# Side-chain changes in an antibody Fv modelled against 6-carboxy-5,6,7,8-tetrahydropterin synthase

The target was 6-carboxy-5,6,7,8-tetrahydropterin synthase from Acidobacteriota: MAITLSLRRPFVADHFHDLPGFQEDRHGHNWEVEAAVELASEAGEPAFAQALDTWVEAVDYRLLNDLPALAGRNPTAELLAEQAFLHLKDAALEPRWVRIREKANYWALCHAEMTP

The starting binder was an antibody Fv of 232 residues: VH: EVQLVQSGAEVKKPGSSVKVSCKASGYTFRRYALSWVRQAPGQGLEWMGVIIPSSGTTNYAQKFQGRVTITADESTSTAYMELSSLRSEDTAVYYCARRDNNYYYLLAYWGQGTLVTVSS VL: NFMLTQPHSVSESPGKTVTISCTRSSGSISPYVLQWYQQRPGSAPTTVIYEGNKRPSGVPDRFSGSIDSSSNSASLTISGLKTEDEADYYCQSVNVLTGILVFGGGTKLTVL

In silico complex, binder last:
């Protein structure tokens, strides 16, 4: 028997964009990450929470453009969703999806592909 | 076209330092992370660290923490790797490598390599 | 931190197929951050596979990559082996939280 558990966490971070044809000066948001992982039972929740909190600590109160893990990519909601998803995989979890909300009307979702 | 041209081979004594340069051209230098990778004779590739030129942010492999310093000079589009307290096991070819335009963790462009020989 | 383990060497005859494995020691292997490089003697590495199974322009389609989640490993498969394929091959991934890149130990391919 397996369950899917989701957790969400707020964080605060600045970013800027420096792309050809699109530039924005440094500014901040009140972000939110929400992740859903597959667990064998509820006993797996502490490890999931710890992994998610570790990721949040790495991004909270940072200029995202300076994070070595992002190495110069424009830190968009899409990128952050992908990075959090991959971090959960690195932690030996099985994420189904991660959602990042950048602002009230904008969020991005990274999800596991269904196996054929 | 992206090019990374490195400084010439060096012979160093144990206990000294070496500073290898990597001059970049064909792209906007400040926008792309640049890594240093070394390879001892007959051995595998070993990642040393990375710099983001626009911010000067660096990240180093733990093995080299405290001995390596990676810097970038935007005005000359040149990155540098300095390795101190050299030992004979630091004899290697040192490469600079730039990430791909799109695939972030792919090292798509490589310099020609710089042989550093550490001998008494 | 994790390691990527490759066989030290493999050999096979021209025209045949070889598979080089790359096993991740902890955490789950992910195609999204997995690359394969080819290095000929005296030259810098070049990319043959990125993101687990994708080929850069100019790399022959006889090079392919795959992931096996059950063994926590990636594979580089080279079919129709040619003598020019004789080289060292490295897999590479990343610790996505820290941005630390990790290379496998490398595999020497001999084409006999």
């Amino acid at each position: 028997m397996a369950i899917t558990l989701s957790l969400r966490r707020p964080f605060v971070a600045d970013h800027f964009h420096d792309l050809p044809g699109f530039q924005e000066d440094r500014h901040g948001h009140n972000w939110e990450v929400e992740a859903a992982v597959e667990l064998a039972s509820e006993a797996g929740e502490p490890a999931f929470a710890q992994a998610l909190d570790t990721w949040v600590e790495a991004v909270d109160y940072r200029l995202l453009n300076d994070l070595p893990a992002l190495a110069g990519r424009n830190p968009t909601a899409e990128l952050l969703a992908e990075q959090a998803f991959l971090h959960l995989k690195d932690a030996a979890l099985e994420p189904r999806w991660v959602r990042i909300r950048e602002k009230a009307n904008y969020w991005a979702l990274c999800h596991a592909e269904m196996t054929p | 076209e992206v090019q990374l041209v490195q400084s010439g081979a060096e012979v160093k004594k144990p206990g000294s330092s070496v500073k290898v340069s990597c001059k970049a051209s064909g792209y906007t230098f400040r926008r792309y992370a640049l890594s240093w990778v070394r390879q001892a004779p007959g051995q595998g590739l070993e990642w040393m660290g990375v710099i983001i030129p626009s911010s000067g942010t660096t990240n180093y492999a733990q093995k080299f923490q405290g001995r390596v310093t990676i810097t970038a000079d935007e005005s000359t589009s040149t990155a540098y790797m300095e390795l101190s307290s050299l030992r004979s096991e630091d004899t290697a070819v040192y490469y600079c490598a730039r990430r791909d335009n799109n695939y972030y963790y792919l090292l798509a462009y490589w310099g020609q390599g710089t042989l550093v020989t550490v001998s008494s | 931190n994790f390691m990527l383990t490759q066989p030290h060497s493999v050999s096979e005859s021209p025209g045949k197929t070889v598979t080089i494995s790359c096993t991740r020691s902890s955490g789950s292997i992910s195609p999204y951050v997995l690359q394969w490089y080819q290095q000929r003697p005296g030259s810098a590495p070049t990319t043959v596979i990125y993101e687990g199974n994708k080929r850069p322009s100019g790399v022959p389609d006889r090079f392919s990559g795959s992931i096996d989640s059950s063994s926590n490993s990636a594979s580089l498969t080279i079919s129709g082996l040619k003598t020019e394929d004789e080289a060292d091959y490295y897999c590479q991934s990343v610790n996505v939280l820290t941005g630390i890149l990790v290379f496998g130990g490398g595999t020497k391919l001999t084409v006999l």

Residues are numbered sequentially along each chain, not by an antibody scheme. Binder residues are marked heavy or light, and all others belong to the target. Nothing was measured experimentally; both structures and binding outcomes are computational predictions.

In the starting model, the heavy chain met the target around Asp18 and Pro20 and along the stretch from Asp66 to Arg73. The light chain lay against a helical surface bearing Trp55, Leu86, His87, Lys89 and Asp90. Each round altered the best design so far, termed the incumbent, and was judged against it.

## Heavy I52L and light G99I

In predicted binding, the variant with heavy I52L and light G99I fell far short of the incumbent. Heavy Ile52 had rested against Ala71, while light Gly99 had grazed Pro68 and Ala69. The variant could not be placed reliably on the target. Crowding near this stretch is plausible, but neither change can be blamed alone.

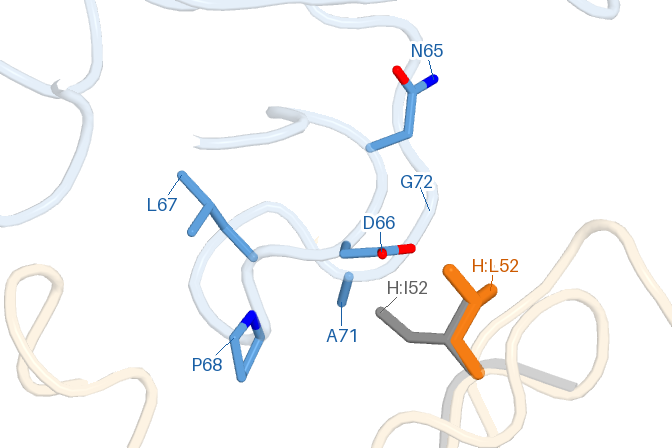
Heavy I52L overlaid on the earlier pose, with the old side chain gray, the new one orange, and target Asn65 to Pro68, Ala71 and Gly72 blue. Throughout, dashed lines are the polar contacts of just the one model drawn; the description keeps to bonds found in a majority of the models.

## Light V94I

Light V94I did little to move predicted binding, and the incumbent stood. Valine and isoleucine alike only brushed Asp90 from this CDR-L3 position, so the extra methyl group apparently found nothing to engage.

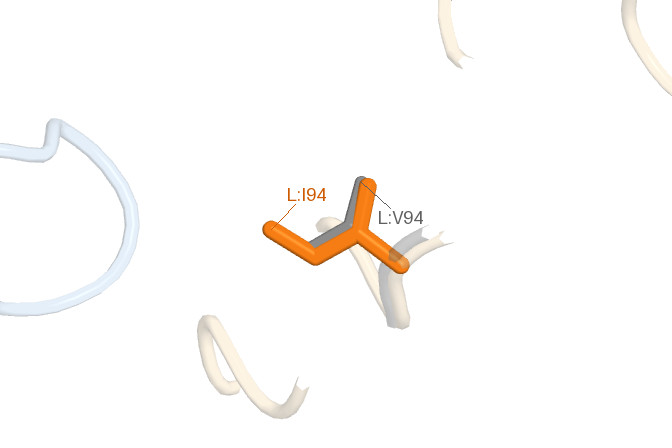
Light V94I, with no target residue near enough to be drawn.

## Light V96R

In silico, the affinity of the light V96R variant declined. The valine had packed against Leu86 and Asp90, with a hydrogen bond from its backbone to the latter. Arginine kept the Leu86 contact and formed a salt bridge with Asp90, but the backbone bond disappeared, as did the salt bridge from light Arg24 to Asp90. The new charge thus seems to have displaced an existing partner.

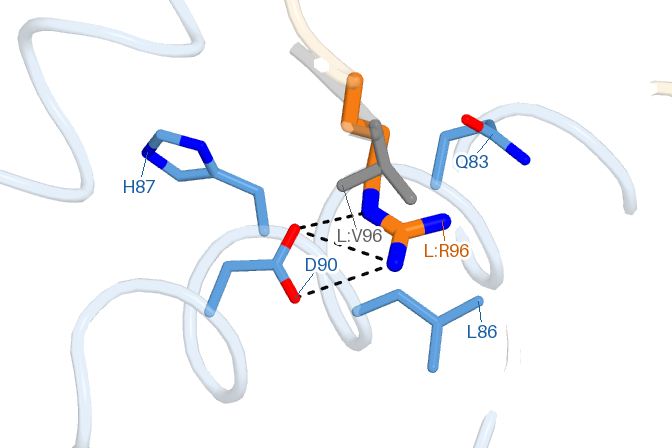
Light V96R beside target Gln83, Leu86, His87 and Asp90.

## Light V96R and light G99F

The complex bearing light V96R and G99F was predicted to be far looser than the incumbent's. No dependable pose emerged. Because the arginine alone had cost less, phenylalanine probably added to the damage, perhaps by needing more room than the glycine had occupied beside Pro68 and Ala69.

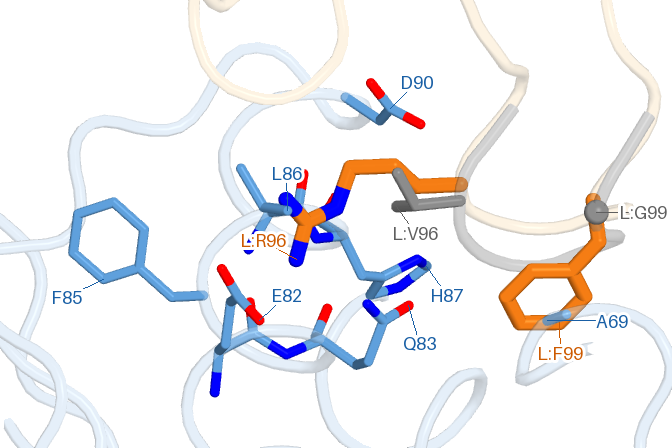
Light V96R and G99F overlaid on the earlier pose, with target Ala69, Gln83, Leu86, His87 and Asp90 among the residues drawn.

## Light S28Y

Relative to the incumbent, light S28Y made the modelled interaction weaker. This CDR-L1 serine had shared a backbone-to-backbone hydrogen bond with Lys89. A bulky ring may hinder so close an approach of two main chains, although the variant's placement was too uncertain to show this.

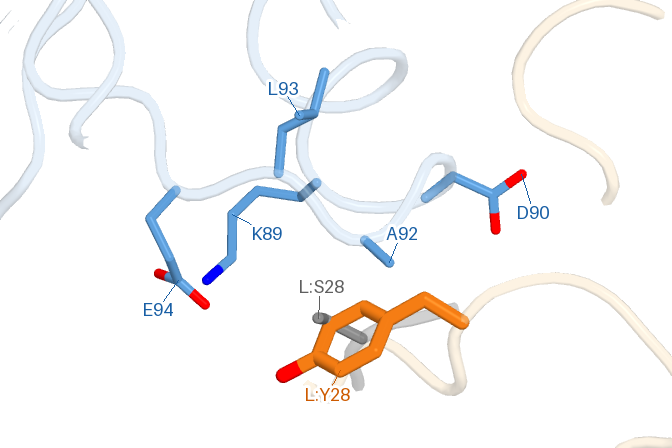
Light S28Y with target Lys89, Asp90, Ala92, Leu93 and Glu94.

## Light G27L

What light G27L produced was weaker predicted binding. The glycine had made only glancing contact with Asp90 and Ala92, whereas leucine packed against Asp90. Added contact does not itself explain a loss, but a hydrocarbon is a poor partner for a carboxylate, and CDR-L1 may need the flexibility of glycine.

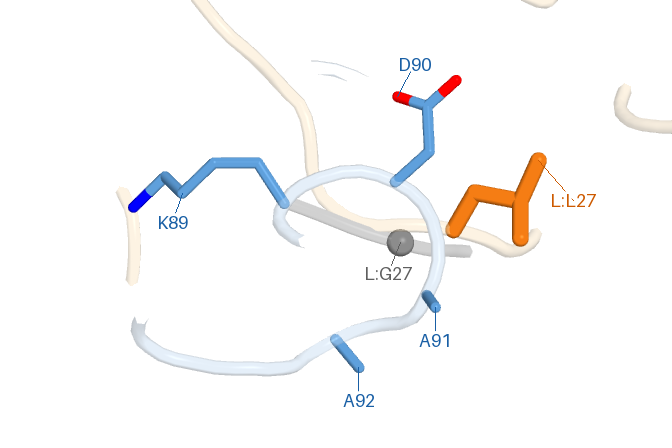
Light G27L next to target Lys89, Asp90, Ala91 and Ala92.

## Heavy Y105F

The computed binding of the heavy Y105F variant paralleled that of the incumbent, which was retained. The CDR-H3 tyrosine had hydrogen-bonded to Gln83 and the Ala69 backbone. Phenylalanine, lacking the hydroxyl, made neither bond and merely skimmed Ala69. The backbone of light Val96 gained a bond to Gln83, which may have offset the loss.

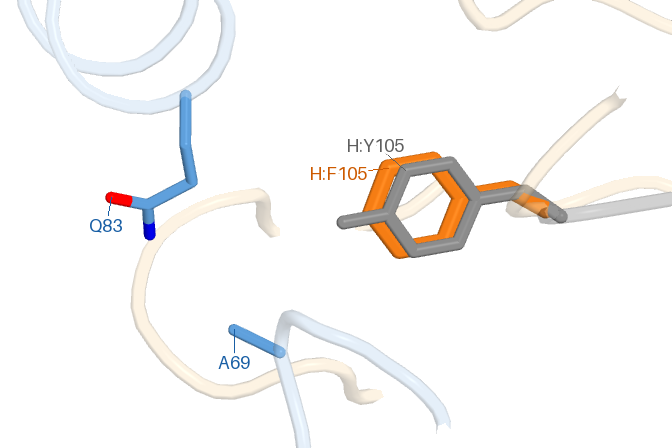
Heavy Y105F with target Ala69 and Gln83.

## Light L97F

Light L97F severely impaired predicted binding. The leucine had nestled against Trp55 and His87, and with phenylalanine no trustworthy arrangement of the complex was found. Since both side chains are hydrophobic, the size or flat shape of the ring was the likelier problem.

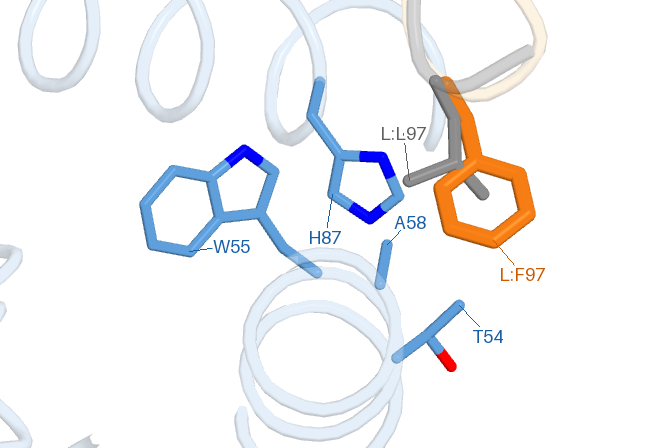
Light L97F among target Thr54, Trp55, Ala58 and His87.

## Heavy Y104W and light G27K

With heavy Y104W and light G27K together, computed affinity dropped far below the incumbent's. Heavy Tyr104 had lain against Leu70, Ala71 and Arg73, and light Gly27 at the fringe near Asp90 and Ala92. The variant gave no reliable contacts to compare, and this round alone could not apportion the loss.

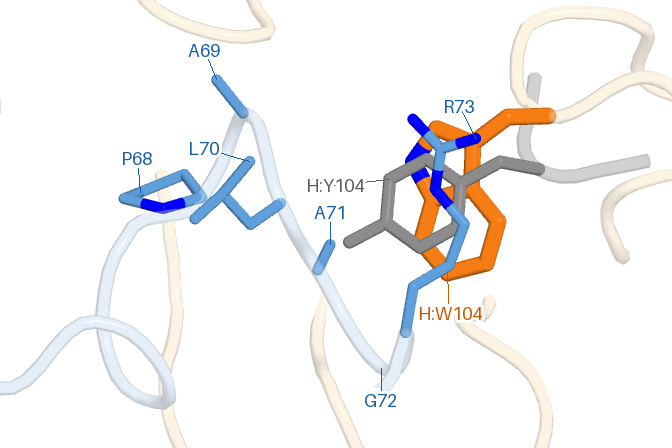
Heavy Y104W in the double variant, beside target Pro68 through Arg73.

## Heavy Y104W

The complex bearing only heavy Y104W was predicted to be far tighter, and this variant became the incumbent. Tryptophan kept the contacts with Leu70 and Arg73 and exchanged Ala71 for Leu79. Elsewhere, light Val96 settled against Gln83, and heavy Tyr105 lost its bond to the Ala69 backbone.

The larger indole probably covered the hydrophobic surface of the two target leucines better than a phenol could. The result also implicated light G27K in the preceding loss. With leucine and lysine both unfavorable, light position 27 appeared to call for glycine, despite the nearby acid.

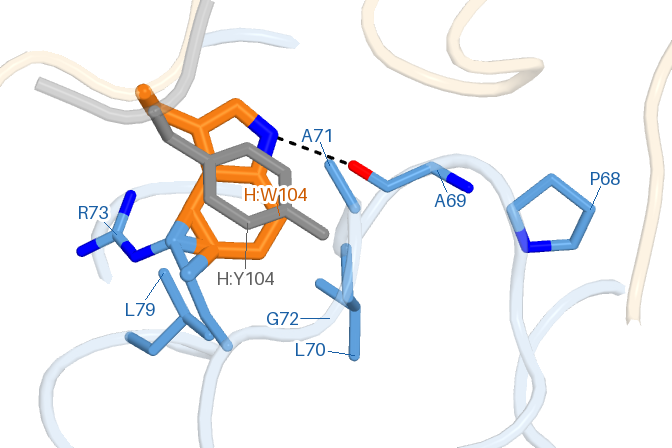
Heavy Y104W beside target Pro68 through Arg73 and Leu79.

## Heavy Y105M and light L97N

Relative to the new incumbent, heavy Y105M with light L97N made the predicted interaction much weaker. Methionine leaned on Ala71 but gave up the tyrosine's bond to Gln83, while light Val96 traded its packing on Gln83 for a backbone bond. Light Leu97 had contacted Trp55, Ala58 and His87; asparagine held only His87, to which it also hydrogen-bonded. Lost hydrophobic packing is a reasonable explanation, but the two changes were not separated.

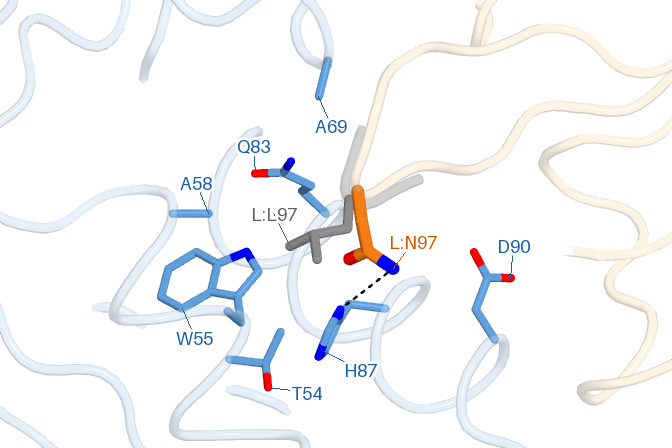
Light L97N with target residues including Thr54, Trp55, Ala58 and His87.

## Light S28G

Light S28G produced tighter binding in the model and was carried forward. Serine had rested on Lys89 and bonded to its backbone, whereas glycine made its main-chain bond with Asp90. Light Arg24 also gained a bond to the Asp90 backbone, although light Val96 ceased to pack against Gln83. Read alongside the tyrosine result, this suggests that a small, flexible residue lets CDR-L1 sit better against the end of the helix.

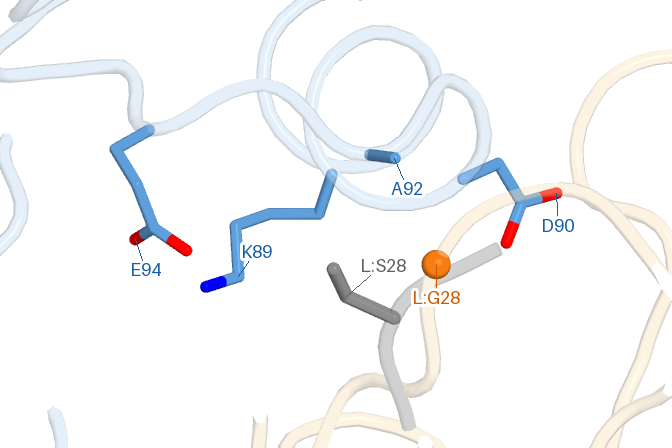
Light S28G near target Lys89, Asp90, Ala92 and Glu94.

## Heavy S54R and heavy R99Y

The variant with heavy S54R and R99Y outperformed the incumbent in predicted binding, and both changes were kept. Neither old residue had a persistent target contact in the incumbent. Heavy Arg54 now lay against Phe16 and formed a salt bridge with Asp18, while heavy Tyr99 packed against Ala71.

The pose also shifted. Heavy Arg30 and heavy Arg31 gained salt bridges to Asp18, the latter bonding to its backbone as well. In exchange, heavy Ile52 left Ala71, heavy Tyr105 lost a bond to Arg73, and light Tyr32 left Phe85. Positive charge around Asp18 and a ring over Ala71 are both chemically sensible, but neither change can take sole credit.

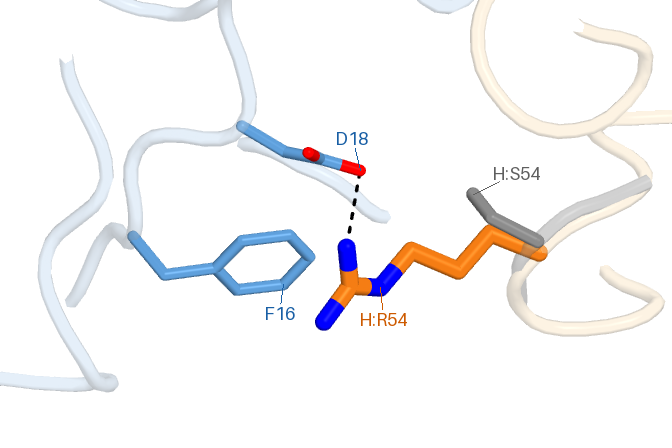
Heavy S54R with target Phe16 and Asp18, the old binder overlaid on the new pose.

## Heavy T57L and light S30W

Heavy T57L with light S30W greatly impaired modelled binding. Heavy Thr57 had packed against Pro68, whereas leucine met the charged Asp66. At light position 30, tryptophan extended the serine's Lys89 contact to Phe85 and Leu86, and light Leu97 gained contact with Trp55. However, heavy Ser55 lost its bond to Asp66, and heavy Asn101 and heavy Tyr103 lost their hold on Arg73. The added bulk at either site may have unsettled these heavy-chain contacts.

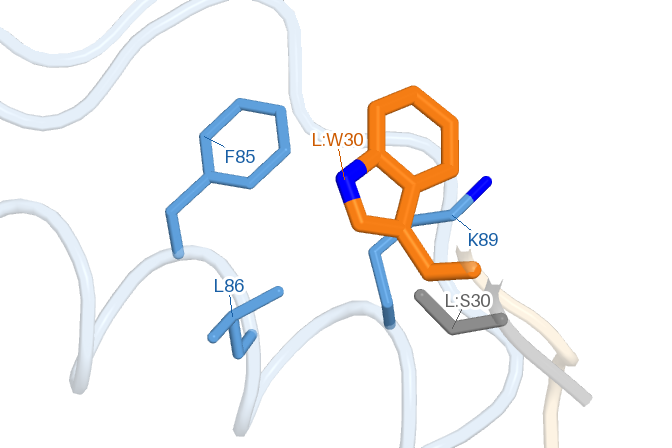
Light S30W beside target Phe85, Leu86 and Lys89.

## Heavy S55T and heavy N102D

In silico, affinity with heavy S55T and N102D was on par with the incumbent's, and neither change was adopted. Threonine preserved the serine's bond to Asp66 and added packing on Phe16 and Asn65. Aspartate, like the asparagine before it, scarcely reached Arg73 and formed no salt bridge. Heavy Thr57 gained bonds and packing with Asp66, while heavy Asn101 and heavy Tyr103 released Arg73, so gains and losses may have cancelled.

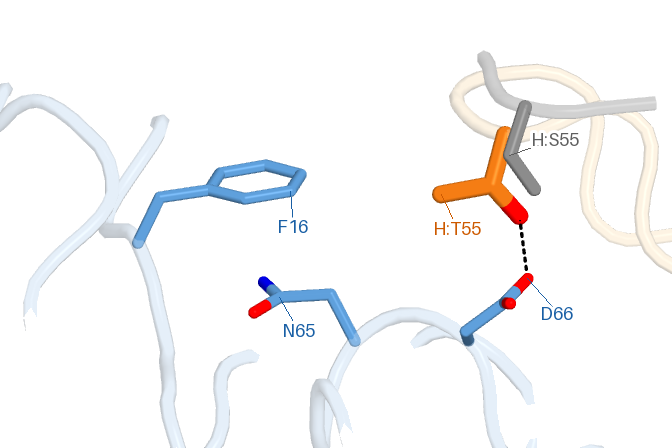
Heavy S55T with target Phe16, Asn65 and Asp66.

## Light V94N

The complex bearing light V94N was expected to be looser than the incumbent's. Contact with Asp90 remained marginal and did not explain the decline. Farther away, light Leu97 gained Trp55 and Ala58, but heavy Asn101 and heavy Tyr103 lost Arg73, and heavy Tyr105 lost its bond to Gln83. Since isoleucine had been tolerated, a hydrophobic side chain here may support the binder's own loops.

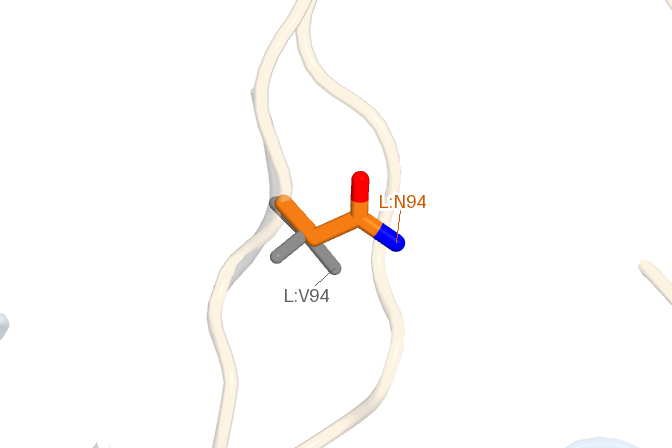
Light V94N, with no target residue close enough to appear.

## Heavy R54Q

Heavy R54Q made the predicted interaction neither stronger nor weaker, so arginine stayed. Glutamine still packed against Phe16 and replaced the salt bridge to Asp18 with a hydrogen bond. A positive charge therefore seemed dispensable at this position.

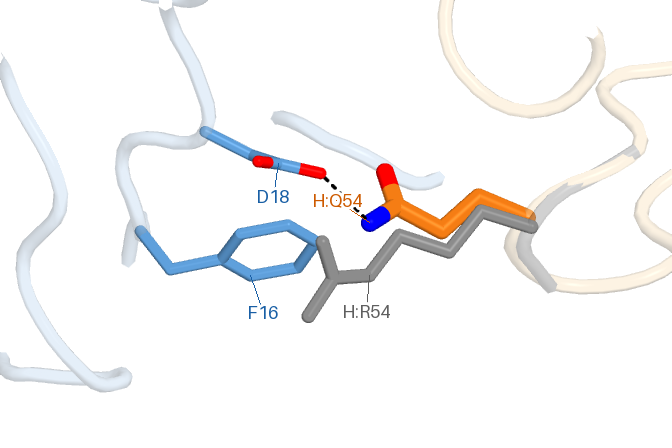
Heavy R54Q beside target Phe16 and Asp18.

## Heavy S54R, R99Y and Y104W with light S28G

The best design overall carried these four changes and far surpassed the start in predicted binding, with a confidently modelled interface.

Its sequence was: VH: EVQLVQSGAEVKKPGSSVKVSCKASGYTFRRYALSWVRQAPGQGLEWMGVIIPRSGTTNYAQKFQGRVTITADESTSTAYMELSSLRSEDTAVYYCARYDNNYWYLLAYWGQGTLVTVSS VL: NFMLTQPHSVSESPGKTVTISCTRSSGGISPYVLQWYQQRPGSAPTTVIYEGNKRPSGVPDRFSGSIDSSSNSASLTISGLKTEDEADYYCQSVNVLTGILVFGGGTKLTVL

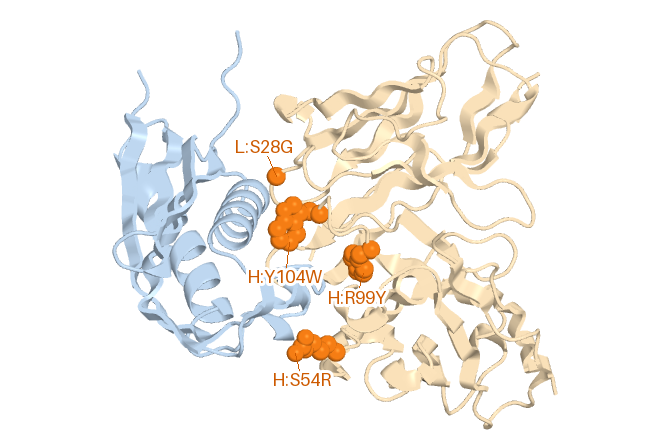
The whole final complex, with the target pale blue, the binder pale orange, and side chains that differ from the start as orange spheres.

## What the predictions favored

On the heavy chain, the predictions most clearly favored tryptophan at position 104. In the final model it packed against Leu70, Arg73, Leu79, Glu82, Gln83 and Leu86, and hydrogen-bonded to Glu82. They also favored a long polar residue at heavy 54, either arginine or glutamine, spanning Phe16 and Asp18, in combination with heavy Tyr99 over Ala71. Heavy 105 accepted either tyrosine or phenylalanine. Heavy Arg30 and heavy Arg31 paired with Asp18 but were never varied, and a small hydroxyl side chain at heavy 55 bonded to Asp66.

On the light chain, predicted binding was best with glycines at positions 27 and 28, near Asp90, and with aliphatic residues in CDR-L3. These were valine or isoleucine at light 94, valine at light 96 against Leu86, and leucine at light 97 beside His87.

The predictions disfavored large side chains at light 27 and 28, asparagine at light 94, arginine at light 96 and phenylalanine at light 97. Bulk at light 99 was also suspect, as were heavy I52L, T57L and Y105M and light S30W and L97N, though all of these were tested only in pairs. Broadly, the models rewarded a larger aromatic surface near Leu70 and Leu79, and compact residues that preserved backbone hydrogen bonds around Asp90.